The target is a bacterial putative NAD(P)H nitroreductase.

Target sequence: MDPASITQVIRNRRSVKPGQMSDRPIDREVLDEILLNANWAPTHGMTQPWRFKIYQGQSRHELANFLAATYKTITPPESFKQAKYDKLCVNPTLAGAVIAVGMKRQESGKISELDEIMAVACAVQNMHLTATAHGLGGFWSTNGAAISDEMRDFIGLAPDDRALGLFYLGHLSGDWPSSAREDIATKVTWA

Starting nanobody, numbered sequentially along its chain: QVQLQESGGGLVQPGGSLRLSCAASGFTDSIILMRWYRQAPGEEREFVAFIFISDGETNYADSVKGRFTISRDNGKNTLYLQMNSLKPEDTAVYFCVAIESASGDSWGQGTQVTVSS

Predicted starting complex, target first:
Amino acid sequence: MDPASITQVIRNRRSVKPGQMSDRPIDREVLDEILLNANWAPTHGMTQPWRFKIYQGQSRHELANFLAATYKTITPPESFKQAKYDKLCVNPTLAGAVIAVGMKRQESGKISELDEIMAVACAVQNMHLTATAHGLGGFWSTNGAAISDEMRDFIGLAPDDRALGLFYLGHLSGDWPSSAREDIATKVTWA
Amino acid sequence: QVQLQESGGGLVQPGGSLRLSCAASGFTDSIILMRWYRQAPGEEREFVAFIFISDGETNYADSVKGRFTISRDNGKNTLYLQMNSLKPEDTAVYFCVAIESASGDSWGQGTQVTVSS
């Protein structure tokens, strides 16, 4: 196992806005690998709480319509932003695929909800790194409509479960975005 | 569908400037997002910049940040790309793209930009 290879993928991973994506279809073999690698995330008590619903082709338009309509429904009129509504109408259709991210809650309650949310986040990070290794851009949106109870129901989850957002996946043409980080030392305290 | 017509391309020396225009006509009311792409000889099309119509949010490819500015003219359905500090590697055919909420995307025919002494 080559440490330099994983380091390169981790440091090259970028959040890529849907507006920069191509909607060119994602190869099914690549989607399968992304999902398989998500399934290898660690999870307390082996609850494996991640649930994914895949939107590609025409179903991205159905998702976009639902997302925008949900934003309008859940947003008080005085807080409504036309620009946000417009972006929700198109953003899912700008990606090659959109993966709705869910969390199935453990019925026993022995494993905390926080632990299960963190496990899903690990699964999504595995998805993003795998996508990066295939030269695909990713973007995890957690806006109010995307994490709403309406979205939970729309993607077929139960009342105790959670919608945890939408992961956009797309090909890029041209430049891979650059990024920078503040020094890690400012975020580390040695005991 | 929306019809797009680019203009403003030409020959310019390195370090020079050009302003590209893209006039949108037809059923323009549903345009949500506009983009510029470019394609150099023997290469694939690459993203240059986008602008959302409702709030003017923009984004740029790293290779053009600080040198190019995307903008639009209110009420005229015209998209612009101001290109400053041009380099030979900016030589390409530049395409305007409109994204509509219901109809997908529409592409212009392109305009040639050549950066050479």

All structures and binding outcomes here are computed predictions, not laboratory measurements.

The binder's L33, in CDR1, rests against target L94. Does the L33P variant gain or lose affinity compared with the starting design?

Prediction: It loses a great deal, and the starting design remains the current lead. No reliable bound arrangement emerges. Proline probably gives up the hydrophobic contact and may also distort the backbone.

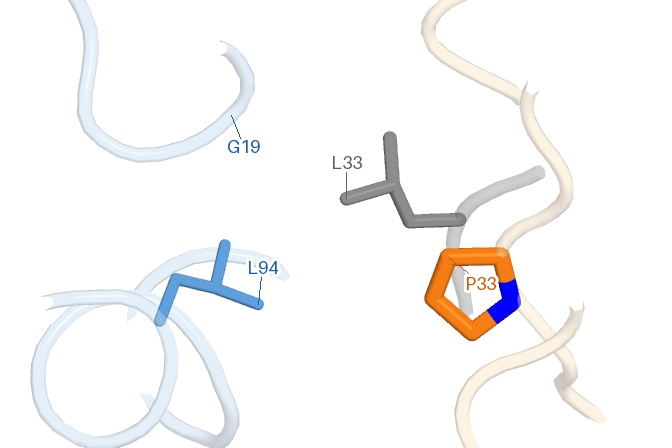
L33P laid onto the earlier design's pose, with the old side chain in gray, the new one in orange, and target G19 and L94 in blue. Each close-up shows one of several predicted models, with close polar atoms joined by dashes; a bond that most other predictions lack is treated as absent in the text.

In CDR2, the binder's E57 forms salt bridges with target K17 and K87. Is there any binding penalty from E57N?

Prediction: Yes, a heavy one, and the variant cannot be placed on the target with confidence. Asparagine can hydrogen-bond but is neutral, so the two lysines probably need a negatively charged partner.

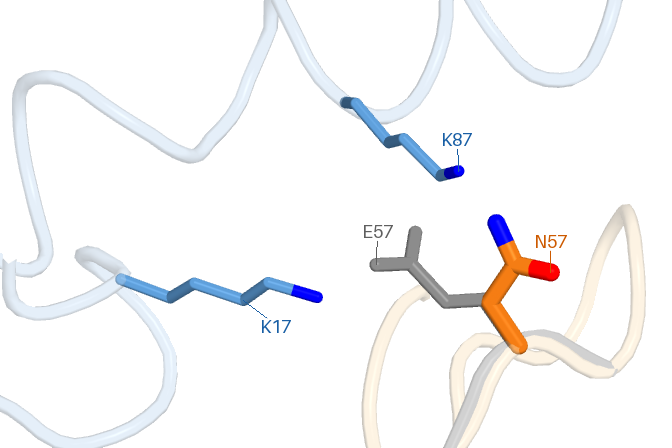
E57N laid onto the earlier design's pose, with target K17 and K87.

The binder's S101, in CDR3, only grazes target V90. Does S101M leave the target bound more firmly than the current lead does?

Prediction: No, less firmly. Methionine reaches target C89, and binder N59 gains a hydrogen bond to target Q20. These added contacts do not explain the decline.

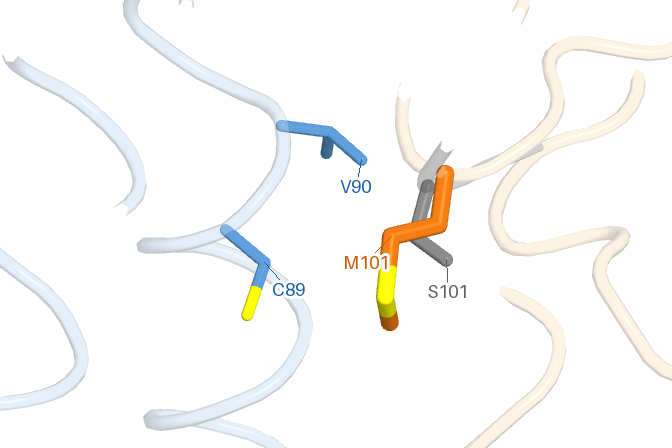
S101M beside target C89 and V90.

S101P replaces the same serine, with its light touch on target V90. Does binding go down?

Prediction: No, it goes up, and this variant becomes the current lead. Proline sits against both C89 and V90 of the target. Its compact ring may fit this nonpolar patch better than either a polar serine or a long, flexible methionine, and it may steady the loop.

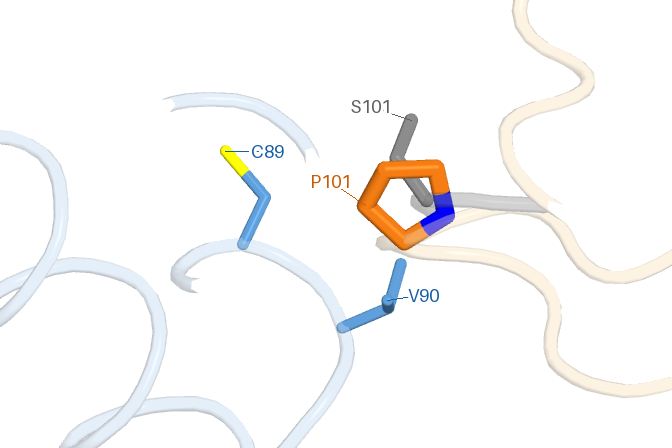
S101P beside target C89 and V90.

The binder's I32 lies against target D86 and V90, its F52 meets target K87, and its E100 has no lasting contact. Should a variant combining I32K, F52W and E100R be a priority to make?

Prediction: Yes, binding rises, and all three changes enter the current lead. K32 keeps the old contacts and adds a salt bridge to target D86. W52 spreads across target K87, V90 and L94, while R100 just brushes V90. Elsewhere, binder I99 gains contact with target L94, and binder F47 loses a backbone hydrogen bond to target S173. The new charge pair and broader aromatic surface are both plausible reasons, but this variant cannot assign the credit.

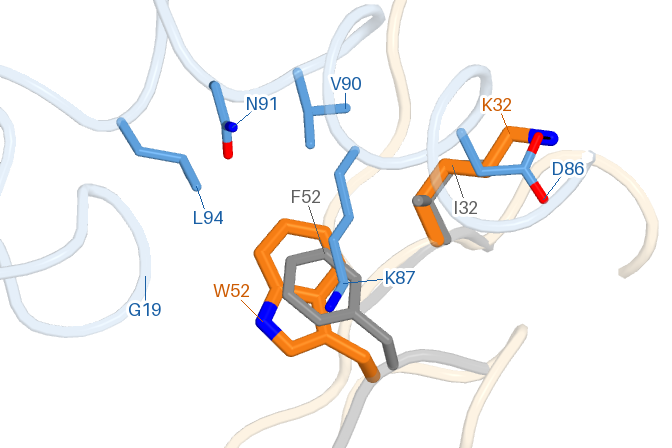
F52W and I32K, with target residues including D86, K87, V90 and L94.

The binder's S54 and D55 both touch target A83, the first also hydrogen-bonding to target D86 and the second pairing with target K87. Its R100 brushes target V90. True or false: S54D, D55E and R100K together cost some binding.

Prediction: True, much of it is lost, and no dependable complex emerges. An aspartate at 54 could repel target D86, though the other two changes may share the responsibility.

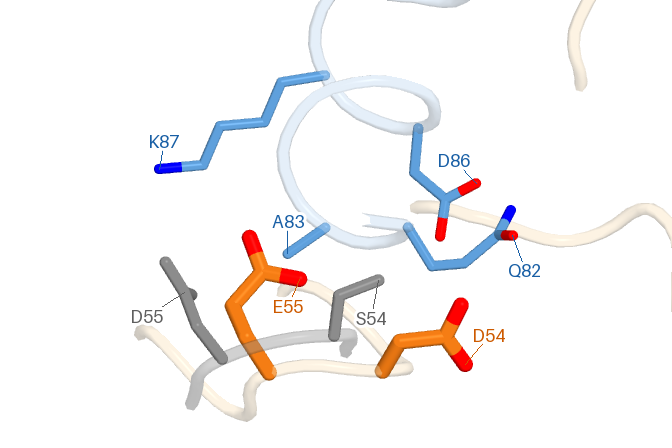
S54D and D55E, with target Q82, A83, D86 and K87.

The binder's D105, in CDR3, makes no consistent contact with the target. Does D105S gain or lose affinity relative to the current lead?

Prediction: Neither; affinity is roughly conserved, and the lead keeps D105. Serine finds no steady partner either, and binder I99 loses its contact with target V90. Position 105 seems to contribute little.

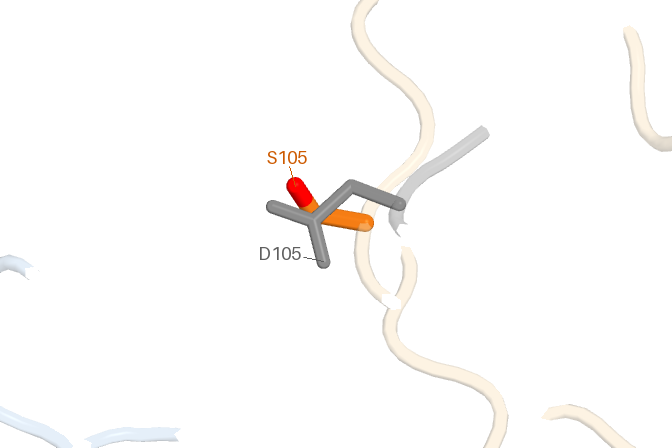
D105S, with no target residue near enough to be drawn.

On the binder, L33 touches target L94, S54 meets target A83 and hydrogen-bonds to D86, and P101 covers target C89 and V90. Is there a penalty for combining L33K, S54R and P101F?

Prediction: Yes, a large one, with no trustworthy pose to inspect. A charge beside the target's hydrophobic L94 could be costly, as could the extra bulk at binder positions 54 and 101. The effects cannot be separated here.

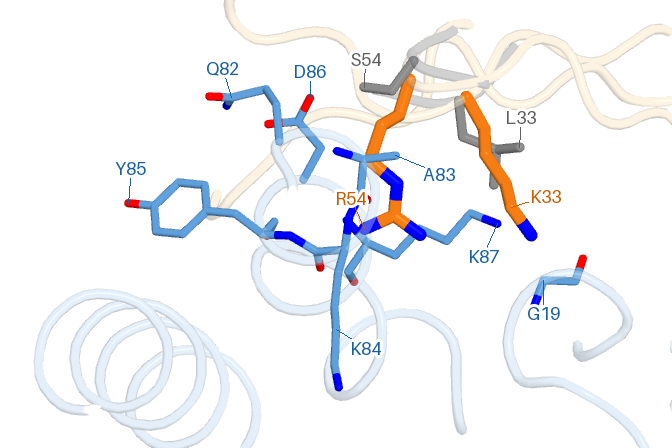
L33K and S54R laid onto the earlier design's pose, with target G19 and Q82 through K87.

The binder's K32 contacts target D86 and V90, its W52 spans target K87, V90 and L94, and its P101 meets target C89 and V90. Is the target held more firmly after reverting all three with K32I, W52F and P101S?

Prediction: No, far less firmly. I32 touches the same residues without the salt bridge, F52 reaches target K87 and V90 but not L94, and S101 has no stable contact. The loss probably reflects a thinner interface at several points along this helical surface.

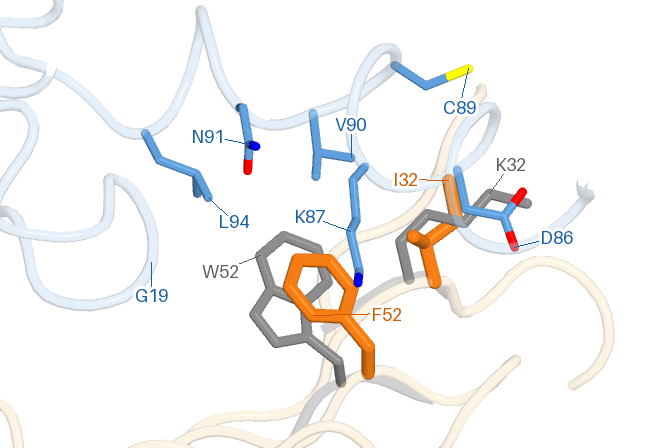
W52F and K32I, with target residues including D86, K87, V90 and L94.

E57D shortens the binder side chain that bridges target K17 and K87. Does binding fall?

Prediction: No, it stays about level, and E57 remains in the lead. Aspartate keeps only the salt bridge to target K87, and binder I99 slips off target V90. Set beside E57N, this suggests that the negative charge matters more than reaching both lysines.

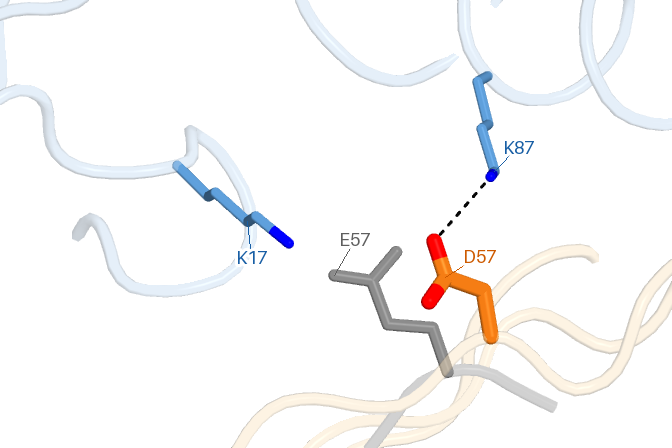
E57D beside target K17 and K87.

The binder's S54 sits against target A83 and hydrogen-bonds to target D86. Does S54K deserve priority?

Prediction: No, binding falls. Lysine lies along target Q82 and A83, giving up the hydrogen bond without forming a salt bridge to D86. Binder F47 regains its backbone bond to target S173, but binder I99 loses target V90 and L94. The longer side chain may nudge the binder away from that hydrophobic patch, and an opposite charge nearby does not guarantee a pairing.

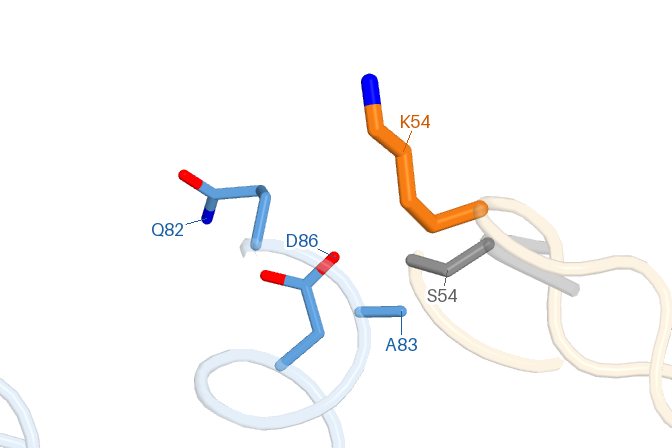
S54K beside target Q82, A83 and D86.

The binder's E57 pairs with target K17 and K87, its I99 touches target V90 and L94, and its P101 rests on target C89 and V90. True or false: combining E57R, I99V and P101D weakens binding.

Prediction: True, severely, and the variant finds no convincing position on the target. Arginine would face two positive lysines, valine would shorten a hydrophobic contact, and aspartate would bring charge to a nonpolar patch. Any of these could contribute.

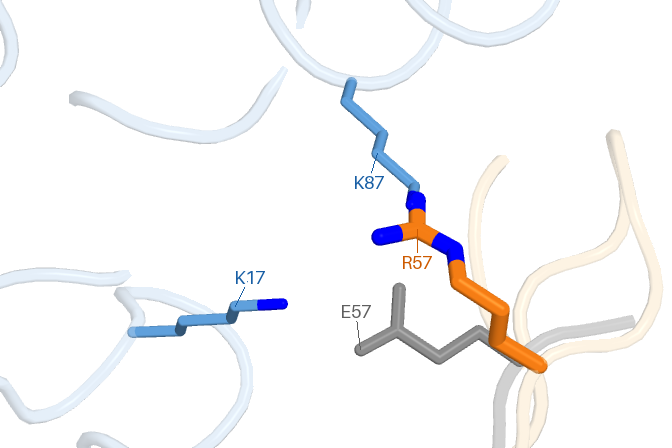
E57R laid onto the earlier design's pose, with target K17 and K87.

The binder's A102, in CDR3, has no steady partner on the target. Does A102N gain or lose affinity compared with the current lead?

Prediction: It gains affinity and becomes the current lead. N102 hydrogen-bonds through its backbone to target H61 and also forms a hydrogen bond with target N65. The amide side chain probably reaches a polar partner that alanine's methyl group cannot use, giving the loop another anchor.

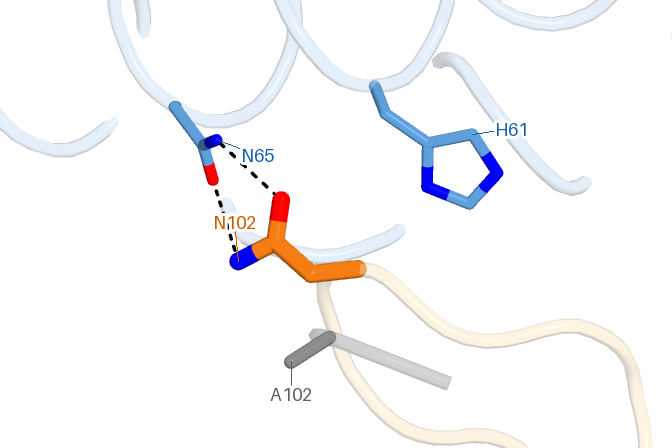
A102N beside target H61 and N65.

The neighboring binder residue, S103, makes only glancing contact with target H61. Does S103R carry a binding penalty?

Prediction: Yes, it does. Arginine also just skims H61, so the contacts offer no clear explanation. A long, charged side chain may be costly to accommodate when it finds no partner.

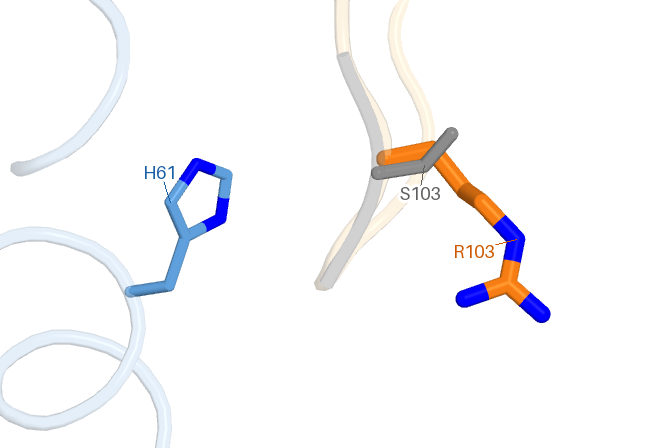
S103R beside target H61.

The binder's D55 touches target A83 and forms a salt bridge with target K87. Does D55F give a firmer hold than the current lead has?

Prediction: No, a much weaker one. Phenylalanine lies against both residues but cannot pair with the lysine's charge. Binder F47, F50 and S54 also lose contact with target G174, Q20 and A83, respectively. Nonpolar contact appears to be a poor substitute for this salt bridge.

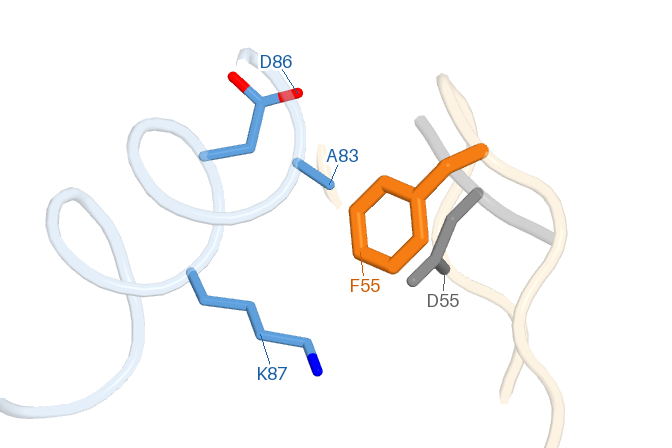
D55F beside target A83, D86 and K87.

The binder's R100 only brushes target V90. Does binding drop after R100P?

Prediction: Yes, it drops. Proline touches V90 just as lightly, while binder I99 loses its contact with that residue. Restricting the backbone here may displace the neighboring isoleucine, even though proline suits position 101.

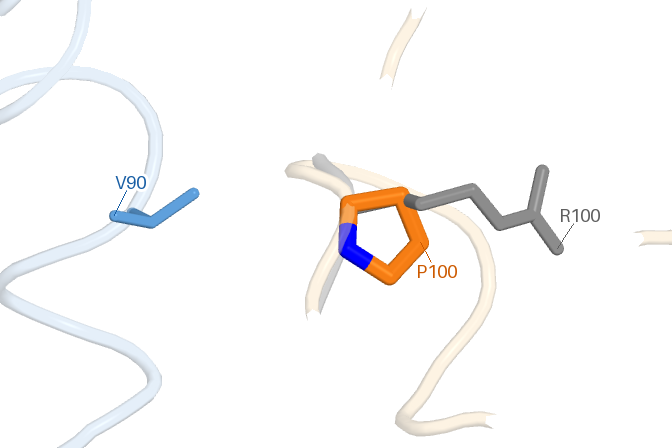
R100P beside target V90.

The binder's W52 covers target K87, V90 and L94. Should W52F on its own be a priority?

Prediction: No, binding declines. Phenylalanine retains only target K87, and other contacts rearrange. Binder E44 gains a salt bridge to target R24, and binder F47 and N59 pick up target Q20. Meanwhile, binder F47, F50 and D62 lose interactions with target G174, Q20 and D175, respectively. This single change shows that tryptophan itself contributes to predicted binding, probably because its larger ring covers the two hydrophobic residues.

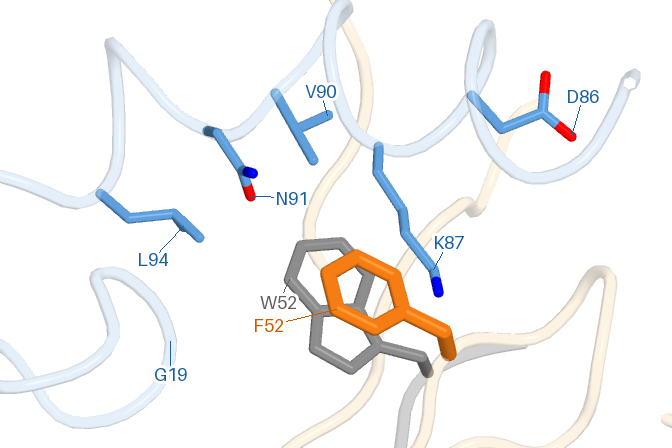
W52F, with target residues including K87, V90 and L94.

The binder's R35 hydrogen-bonds to the backbone of target G19 and M21, its F50 rests on target G19 and Q20, and its D55 touches target A83 and pairs with K87. True or false: R35E, F50V and D55L together sacrifice binding.

Prediction: True, the loss is large, and no reliable complex is found. Glutamate cannot donate arginine's hydrogen bonds, valine offers less surface than phenylalanine, and leucine cannot form a salt bridge. Each is a plausible cause, but their shares are unknown.

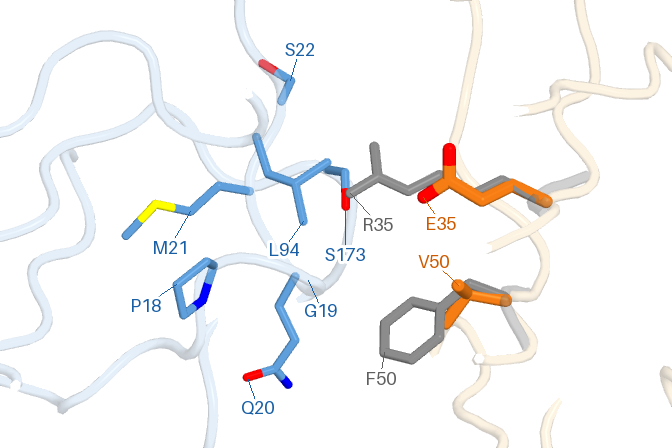
R35E and F50V laid onto the earlier design's pose, with target residues including G19, Q20 and M21.

The best design overall carries I32K, F52W, E100R, S101P and A102N, and it is predicted to bind far better than the starting nanobody.

Final sequence: QVQLQESGGGLVQPGGSLRLSCAASGFTDSIKLMRWYRQAPGEEREFVAFIWISDGETNYADSVKGRFTISRDNGKNTLYLQMNSLKPEDTAVYFCVAIRPNSGDSWGQGTQVTVSS

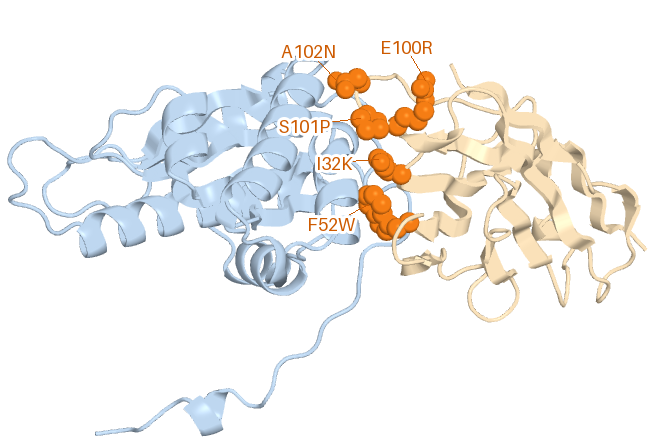
The whole final complex, with the target in pale blue, the binder in pale orange, and the side chains that differ from the start as orange spheres.

Against this target, the predictions favor acidic side chains at binder positions 55 and 57, facing target K87 and K17. Either glutamate or aspartate serves at 57. They also favor nonpolar cover for target C89, V90 and L94, supplied by the binder's broad W52 and compact P101 alongside L33 and I99. Asparagine at binder position 102 adds hydrogen bonds to target H61 and N65, and a small serine suits position 54. The favored design also has K32 paired with target D86, and R35 and F50 against the target's G19 to M21 stretch, although none of these three is tested alone.

The predictions argue against removing the negative charge at binder position 55 or 57, shrinking the ring at 52, or putting proline at 33 or 100. They also discourage long side chains in place of the small residues at 54, 101 and 103.